Biochemist: The target is a heat-shock protein, or possibly one domain of it, from an unclassified Candidatus Omnitrophota bacterium. The binder is a nanobody, numbered sequentially along its chain.

Target sequence: MWRFIMENEILKPTVCPNVLVKHDDKNEGLDVEVDLPAVDKNKIDLTLGESGFCVYAERDDEKYEGCFHLAHLVNKNKAKAKYENGLLKFNVPFKESIKEKNIRIE

Starting nanobody: EVKLVESGGGLVQPGGSLRLSCAASGSISGIHIVGWYRQTPGKQRDLVADIFRNGVTNYGDSVKGRFTISRDNTKNTVYLQMNSLKPEDTAVYYCYGVGMLGGEYWGQGTQVTVSS

This is the structural model for those sequences.
């Protein structure tokens, strides 16, 4: 029995995952949930920048792929992520306190 | 290994324009987020603009409407078109990228000076 395994990756549909973003309980950062059912957690690629993130993951019959803008700049170096029960969850603090600076009035 | 090299900086009058280029000397296909930061002496680097692999762009509030980021994958190059330049845009501009495994890449910087 002969199989063409090298084309299997091209035949899988690519789907944009569902994402939920909300402020965390202390309003110091964002809680993010990405719906990635039945993926191998060792094959999840989460790329985080200050303005948003990209996620890539794969399961037997689908690829998940998407990039998402975050409304607030975040401290990407302090993100913590876990994957459980088909959900990738991470928290990322805001880059800095929003109590901003005054523009000098002349 | 990806190396980022900026060019296009210089001295320009207020209201003028410059176009910065960031050329990658390796495969840029593994970089999901690429963009520009700027830094003035004594301050942290601030995000100016970035572009995601899927084409989504983001801009800092102070440059929105005046700057445009674009990506030419055939040339492994990202551009920052800077219009209506102001003295407060004076800074060193750094190209910046983030790869699939969280690897960060920084250029060496190019000076932009907006002065009459």
């Amino acid at each position: 029995m002969w199989r063409f395994i090298m084309e299997n990756e091209i035949l899988k549909p690519t789907v944009c995952p569902n994402v939920l973003v909300k402020h965390d309980d202390k309003n110091e950062g964002l809680d993010v949930e990405v719906d990635l059912p039945a993926v191998d957690k060792n094959k999840i690629d989460l790329t985080l920048g200050e303005s948003g993130f990209c996620v890539y993951a794969e399961r037997d019959d689908e690829k998940y792929e998407g990039c998402f803008h975050l409304a607030h700049l975040v401290n990407k170096n302090k993100a913590k992520a876990k994957y459980e029960n088909g959900l990738l969850k991470f928290n990322v603090p805001f880059k800095e306190s929003i109590k901003e600076k005054n523009i000098r009035i002349e | 290994e990806v190396k980022l090299v900026e060019s296009g900086g210089g001295l320009v009058q207020p209201g003028g324009s410059l176009r910065l280029s960031c050329a990658a000397s390796g495969s840029i296909s593994g970089i999901h987020i690429v963009g520009w930061y700027r830094q003035t002496p004594g301050k942290q680097r601030d995000l100016v603009a970035d572009i995601f692999r899927n084409g989504v762009t983001n801009y800092g509030d102070s440059v929105k409407g005046r700057f445009t980021i674009s990506r030419d994958n055939t040339k492994n190059t990202v551009y920052l078109q800077m219009n209506s330049l102001k003295p407060e845009d004076t800074a060193v501009y750094y190209c910046y990228g983030v790869g699939m495994l969280g690897g960060e890449y920084w250029g060496q910087g190019t000076q932009v000076t907006v002065s009459s």

How does it sit on the target?

Structural biologist: The prediction can't place it with any confidence. Every structure and binding effect we discuss is computed, not measured.

Biochemist: The first round is p.Asp50Gly, in the nanobody's CDR2. What happens?

Structural biologist: With no dependable pose, the aspartate has no known partner. The variant comes out behind in the prediction and remains unplaced, so contacts offer no explanation. The starting design stays the current lead.

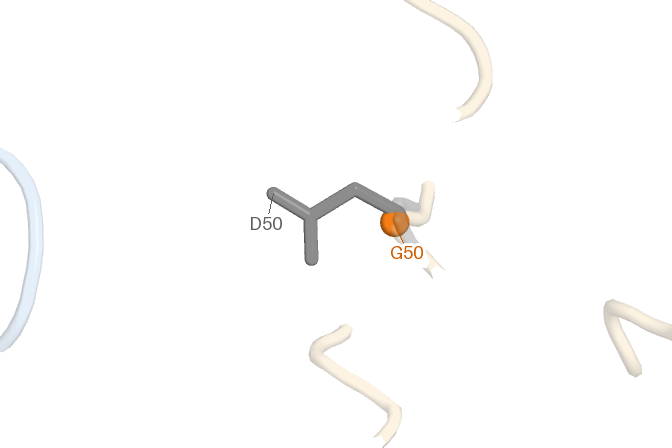
At p.Asp50Gly, with the old binder laid onto the new pose, the old side chain is gray and the new residue orange, and no target residue (blue in close-ups) is near enough to draw. Dashes in these pictures mark polar contacts in a single prediction; the text goes by what most predictions agree on, which may be fewer bonds.

Biochemist: What about p.Gly102Gln, in CDR3?

Structural biologist: That glycine has no assignable contacts either. This variant is far more likely to bind, by the model, and becomes the current lead. A pose emerges, with Gln102 packing against the target's Leu48 and hydrogen-bonding to its backbone. The amide probably anchors CDR3 to that strand.

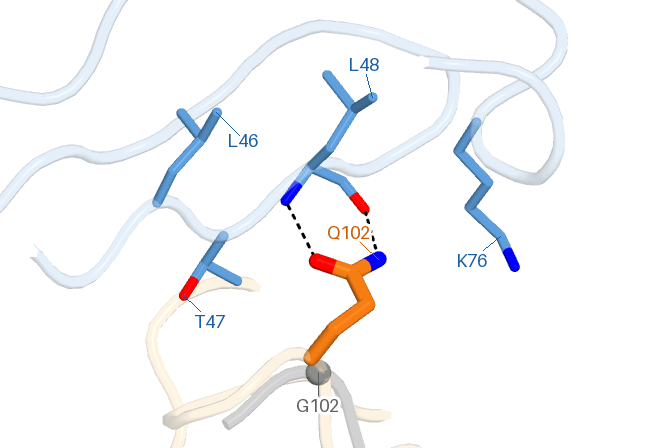
The p.Gly102Gln site with target Leu46, Thr47, Leu48 and Lys76.

Biochemist: And p.Asn58Gly, in CDR2?

Structural biologist: The asparagine rests against the target's Ser51 and His69. Removing its side chain is predicted to destabilize the complex greatly. Glycine only grazes His69, so the cost likely reflects lost packing, perhaps with a looser backbone.

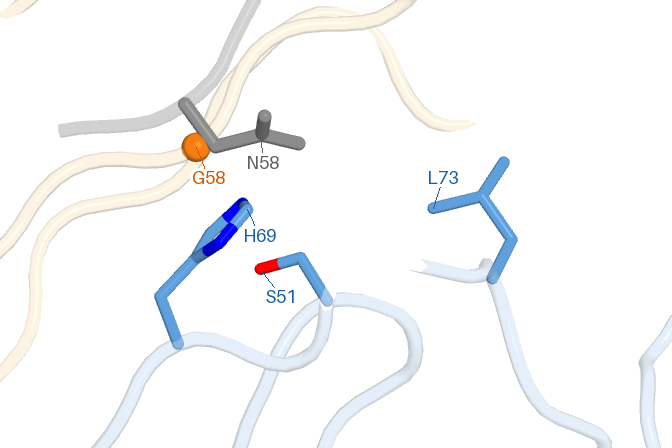
The p.Asn58Gly site with target Ser51, His69 and Leu73.

Biochemist: How does p.Gly99Leu/p.Gln102Trp fare in CDR3?

Structural biologist: Gly99 makes a backbone hydrogen bond to the target's Thr47, and Gln102 holds target Leu48. The pair comes out far behind in the prediction, and the pose becomes uncertain again. Leucine might crowd the strand, or tryptophan might forfeit the amide's bond; we can't separate them.

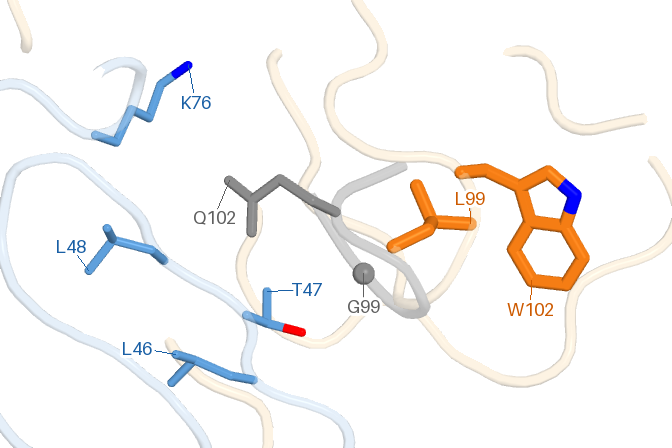
The p.Gly99Leu/p.Gln102Trp variant laid onto the earlier pose, with target Leu46, Thr47, Leu48 and Lys76.

Biochemist: Back to Asn58, which lies against target Ser51 and His69. What does p.Asn58Phe do?

Structural biologist: It is predicted to stabilize the complex and gives us a new current lead. The ring keeps both neighbors and also reaches the target's Leu73. Covering that hydrophobic side chain plausibly accounts for the gain.

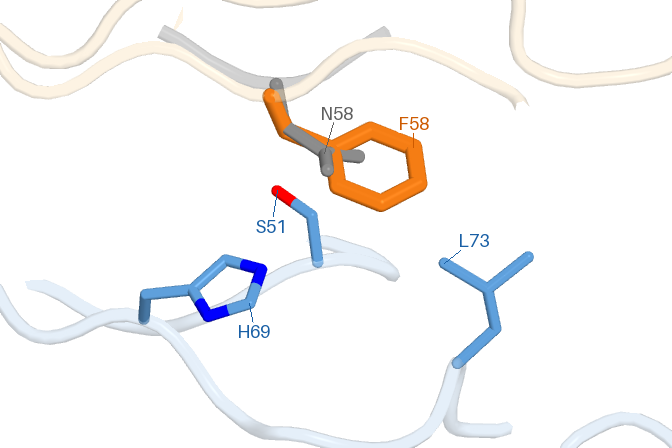
The p.Asn58Phe site with target Ser51, His69 and Leu73.

Biochemist: Next is p.Val98Lys, in CDR3.

Structural biologist: Valine packs against the target's Thr47. With lysine, the design is much less likely to bind, by the model. Lys98 still touches Thr47 and now packs on target Leu48 and bonds to its backbone, but the nanobody's Gln102 loses those same interactions. The new positive charge also sits near the target's Lys76. Displacement and repulsion probably both contribute.

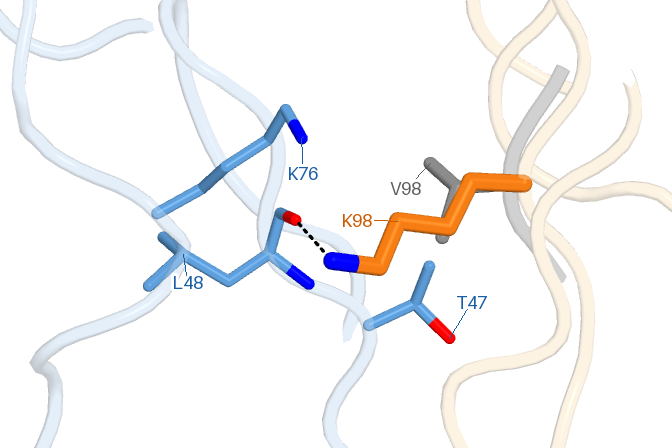
The p.Val98Lys site with target Thr47, Leu48 and Lys76.

Biochemist: What about p.His32Tyr/p.Val56Ile, spanning CDR1 and CDR2?

Structural biologist: His32 hydrogen-bonds to the target's Thr47 and packs against Thr47 and Cys54, while Val56 just brushes target His69. The pair comes out ahead in the prediction and becomes the current lead. Tyr32 keeps the packing without the bond, and Ile56 settles against target Phe68 and His69.

Nearby, the nanobody's Phe52 trades target Phe68 for Phe53 and His69, its Thr57 gains a backbone hydrogen bond to His69, and its Phe58 lets go of His69. A snugger CDR2 may be the reason, but neither substitution can be credited alone.

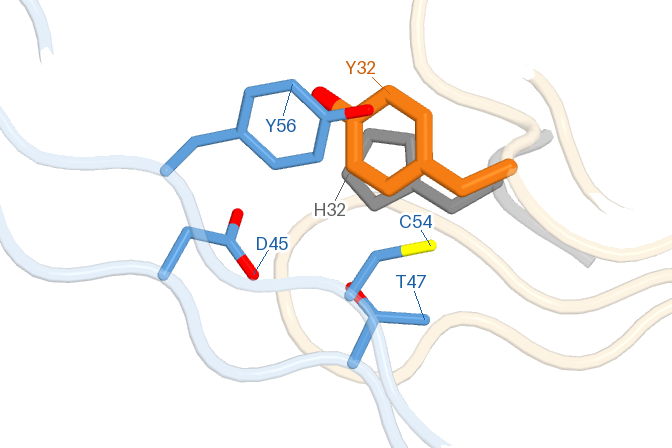
The p.His32Tyr site with target Asp45, Thr47, Cys54 and Tyr56.

Biochemist: Phe58 now leans on target Ser51 and Leu73. How does p.Phe58Ile compare?

Structural biologist: The model rates it less likely to bind. Isoleucine touches Ser51 and His69 but misses Leu73, and the nanobody's Phe52 slips off target Phe53, Cys54 and His69. Being hydrophobic seems insufficient here; the ring's reach and shape probably matter.

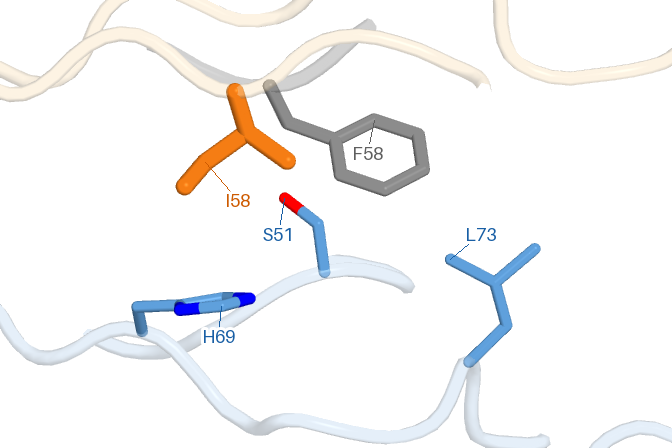
The p.Phe58Ile site with target Ser51, His69 and Leu73.

Biochemist: And p.Ile28Leu/p.Met100Arg, in CDR1 and CDR3?

Structural biologist: Ile28 has no consistent target contact, and Met100 only skims the target's Asp45 and Thr47. The prediction comes out about level, so the current lead stands. Leu28 stays uninvolved, and Arg100 skims the same residues without forming a salt bridge. The nanobody's Tyr32 gains a hydrogen bond to Asp45, with no evident benefit.

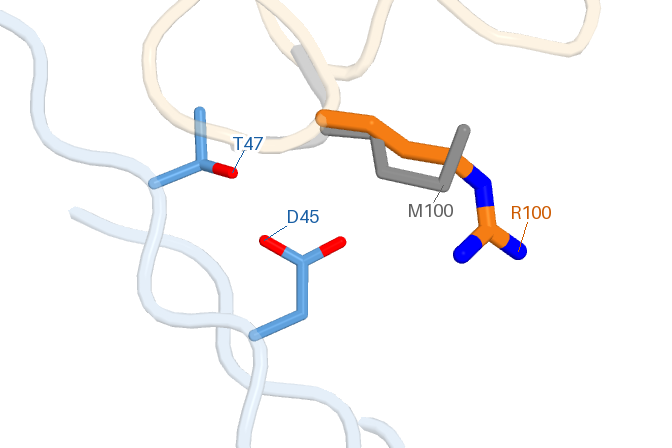
The p.Met100Arg site with target Asp45 and Thr47.

Biochemist: What happens with p.Tyr32Met/p.Phe52Ser?

Structural biologist: Tyr32 lies on target Thr47 and Cys54, and Phe52 spreads across target Gly52, Phe53, Cys54, Cys67 and His69. A large destabilization of the complex is predicted. Met32 preserves its packing, but Ser52 keeps only Cys67. The nanobody's Asn54 loses its bond to the Cys67 backbone, and its Ile56 leaves target Phe68 and His69. Some new packing elsewhere doesn't compensate. I suspect the missing Phe52 ring, though this round doesn't isolate it.

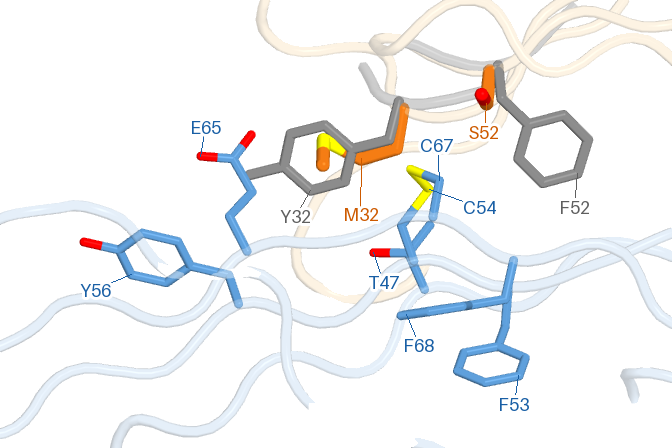
The p.Tyr32Met/p.Phe52Ser sites with target residues including Thr47, Phe53, Cys54, Cys67 and Phe68.

Biochemist: Then comes p.Ile33Leu/p.Asp50Glu, in CDR1 and CDR2.

Structural biologist: Ile33 lightly touches the target's Thr47, Leu48, Gly49, Gly52 and Cys54, and Asp50 hydrogen-bonds to target Ser51. This design falls far behind in the prediction. Leu33 packs on Gly49, while Glu50 keeps the Ser51 bond and adds bonds to the backbone of target Glu50 and Ser51. The nanobody's Tyr96 also packs on target Lys76. However, its Gly99 loses the Thr47 bond and its Phe52 leaves target Phe53 and His69. Either substitution could be disturbing the wider fit.

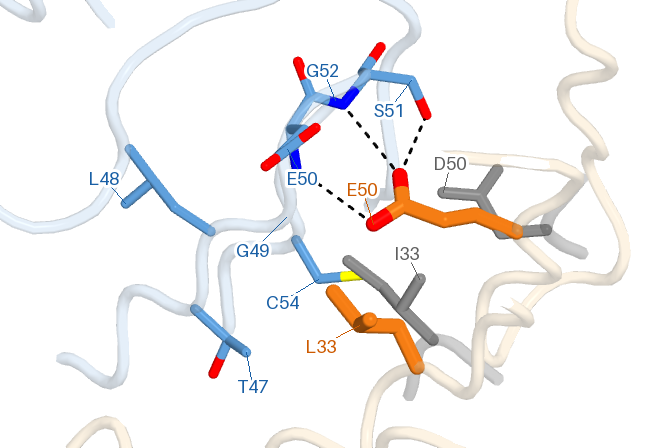
The p.Ile33Leu/p.Asp50Glu sites with target Thr47 through Gly52, and Cys54.

Biochemist: What does p.Glu104Tyr do in CDR3?

Structural biologist: Glutamate forms a salt bridge with the target's Lys76. By the model, the tyrosine variant is far less likely to bind. It packs against Lys76 and hydrogen-bonds to the backbone of target Leu48, but those contacts apparently can't replace the charge pairing.

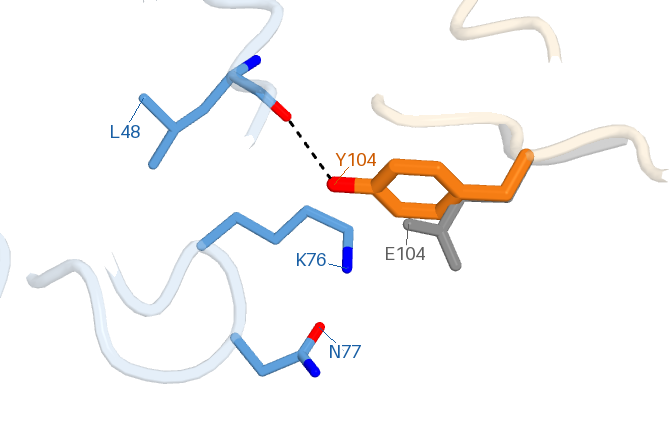
The p.Glu104Tyr site with target Leu48, Lys76 and Asn77.

Biochemist: And p.Ile33Leu by itself, given isoleucine's light touches around target Gly49?

Structural biologist: Alone, it is predicted to destabilize the complex severely. Leucine merely grazes Gly49, and again the nanobody's Gly99 loses target Thr47 and its Phe52 loses target His69. So this substitution could account for the earlier pair's result. Isoleucine's branching near the backbone may support the neighboring loops.

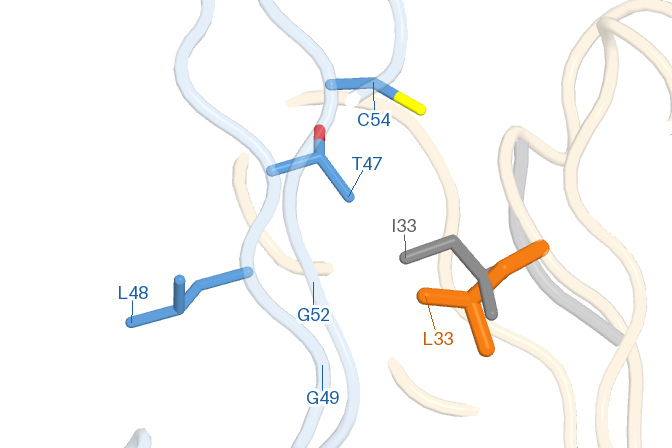
The p.Ile33Leu site with target Thr47, Leu48, Gly49, Gly52 and Cys54.

Biochemist: How about p.Tyr96Asn, at the base of CDR3?

Structural biologist: Tyrosine hydrogen-bonds to the target's Lys76. The variant is about as likely to bind as the current lead, by the model, and isn't adopted. Asn96 makes no lasting contact. The nanobody's framework Tyr37 also loses its bond to target Glu50, and its Phe52 leaves target His69. These contacts look dispensable here.

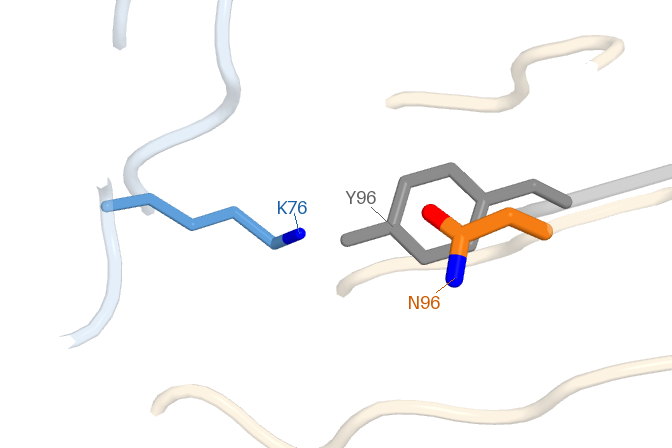
The p.Tyr96Asn site with target Lys76.

Biochemist: Tyr96 bonds to target Lys76, and Glu104 pairs with its charge. What about p.Tyr96Phe/p.Glu104Asp?

Structural biologist: That comes out behind in the prediction. Phe96 packs on Lys76, and Asp104 retains the salt bridge. The nanobody's Ile33 gains packing on target Thr47, but its Gly99 loses the backbone bond there. Since position 96 tolerates asparagine, the shorter acid may be tugging CDR3 out of place, though it isn't tested alone.

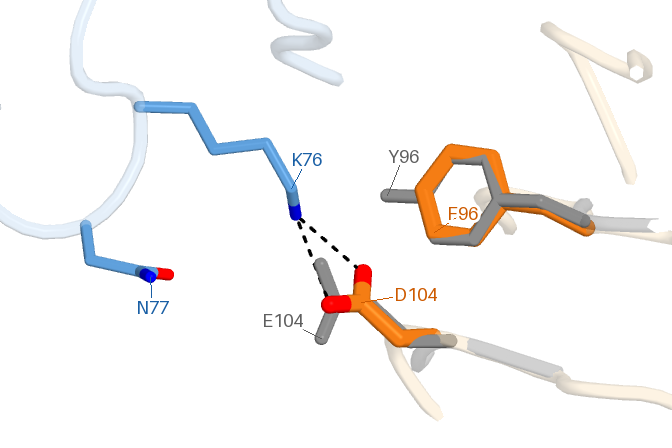
The p.Tyr96Phe/p.Glu104Asp sites with target Lys76 and Asn77.

Biochemist: Next is p.Ile33Leu/p.Met100Gln.

Structural biologist: Both original residues touch the target lightly, Ile33 around Gly49 and Met100 at Asp45 and Thr47. The pair is predicted to destabilize the complex, though less than p.Ile33Leu alone. Leu33 just brushes Gly49, and Gln100 just brushes Asp45. The nanobody's Phe52 and Thr57 both lose target His69. Its Gly99 bond survives, which may soften the loss, but glutamine's faint contact doesn't explain why.

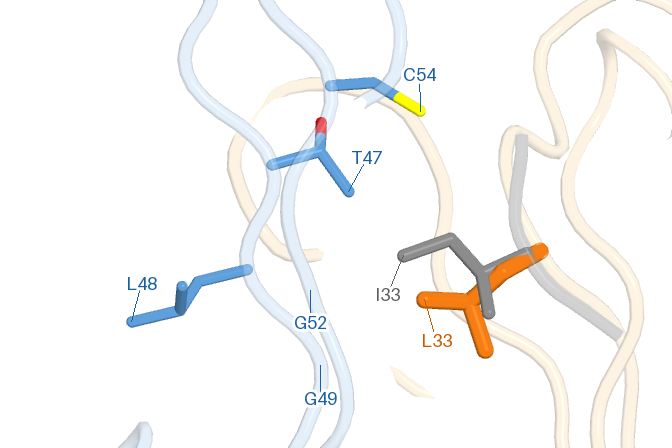
The p.Ile33Leu site in this variant, with target Thr47, Leu48, Gly49, Gly52 and Cys54.

Biochemist: And p.Asn54Met, in CDR2?

Structural biologist: Asparagine packs against the target's Cys67 and hydrogen-bonds to its backbone. Methionine leaves the design less likely to bind, by the model. It finds no stable contact, which suggests that this backbone wants a short polar partner.

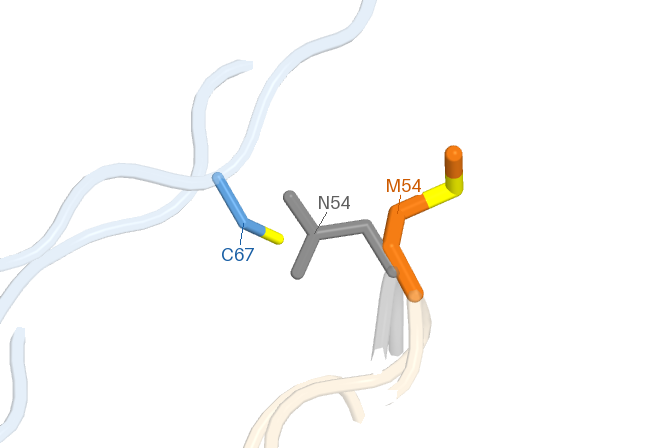
The p.Asn54Met site with target Cys67.

Biochemist: What does p.Met100Lys do, where methionine skims target Asp45 and Thr47?

Structural biologist: It leaves the complex's predicted stability essentially unchanged, and the current lead stays. Lysine touches those residues just as faintly, and the nanobody's Tyr32 bonds to Asp45, as it does in the arginine variant. This side chain seems too peripheral for a positive charge to help.

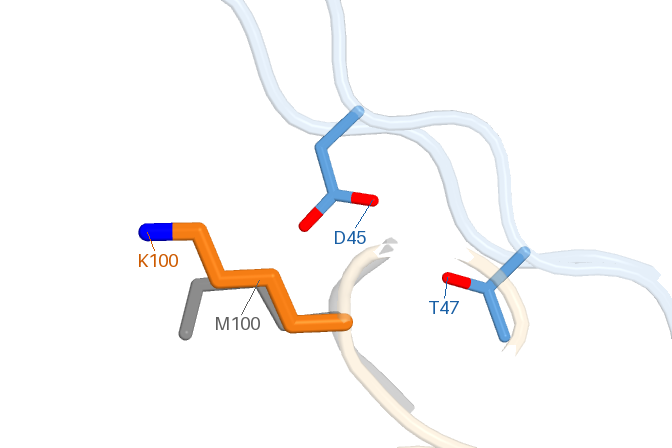
The p.Met100Lys site with target Asp45 and Thr47.

Biochemist: Which design is best overall?

Structural biologist: The one carrying p.His32Tyr/p.Val56Ile/p.Asn58Phe/p.Gly102Gln. It comes out far ahead of the start in the prediction, with a confidently modelled interface.

Final nanobody: EVKLVESGGGLVQPGGSLRLSCAASGSISGIYIVGWYRQTPGKQRDLVADIFRNGITFYGDSVKGRFTISRDNTKNTVYLQMNSLKPEDTAVYYCYGVGMLQGEYWGQGTQVTVSS

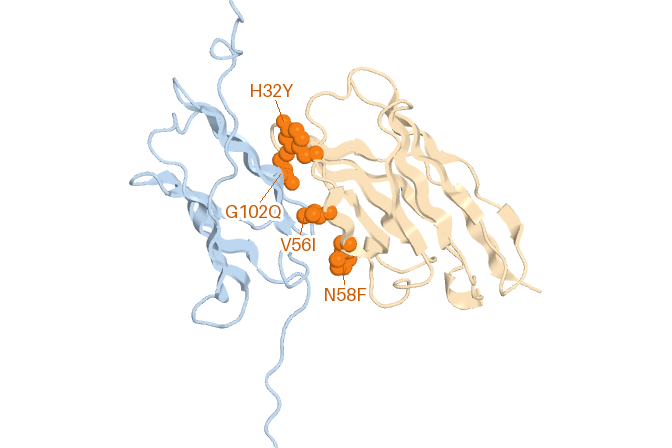
The final complex, with the target pale blue, the nanobody pale orange and the side chains that differ from the start as orange spheres.

Biochemist: So what does this target want from a binder?

Structural biologist: The predictions favor hydrogen bonds along the target strand from Asp45 to Leu48, supplied by the nanobody's Gly99 and Leu101 backbones and its Gln102 side chain. They favor a compact, uncharged Val98 beside that strand and glutamate at 104 opposite target Lys76.

They also favor aromatic and hydrophobic cover: the nanobody's Tyr32 on target Thr47 and Cys54, its Phe52 across Phe53, Cys54 and Cys67, its Ile56 on Phe68 and His69, and its Phe58 reaching Leu73. Around these, the nanobody's Asp50, Asn54 and Thr57 hydrogen-bond to target Ser51, Cys67 and His69, respectively. Binder positions 28, 96 and 100 look tolerant of the few replacements tried.

The predictions argue against leucine at 33, methionine at 54, a smaller side chain at 58, lysine at 98 and losing the charge at 104. Shrinking Phe52 or enlarging Gly99 or Gln102 also looks risky, though those changes appear only in pairs. Above all, they disfavor gaining a local contact at the expense of the surrounding fit.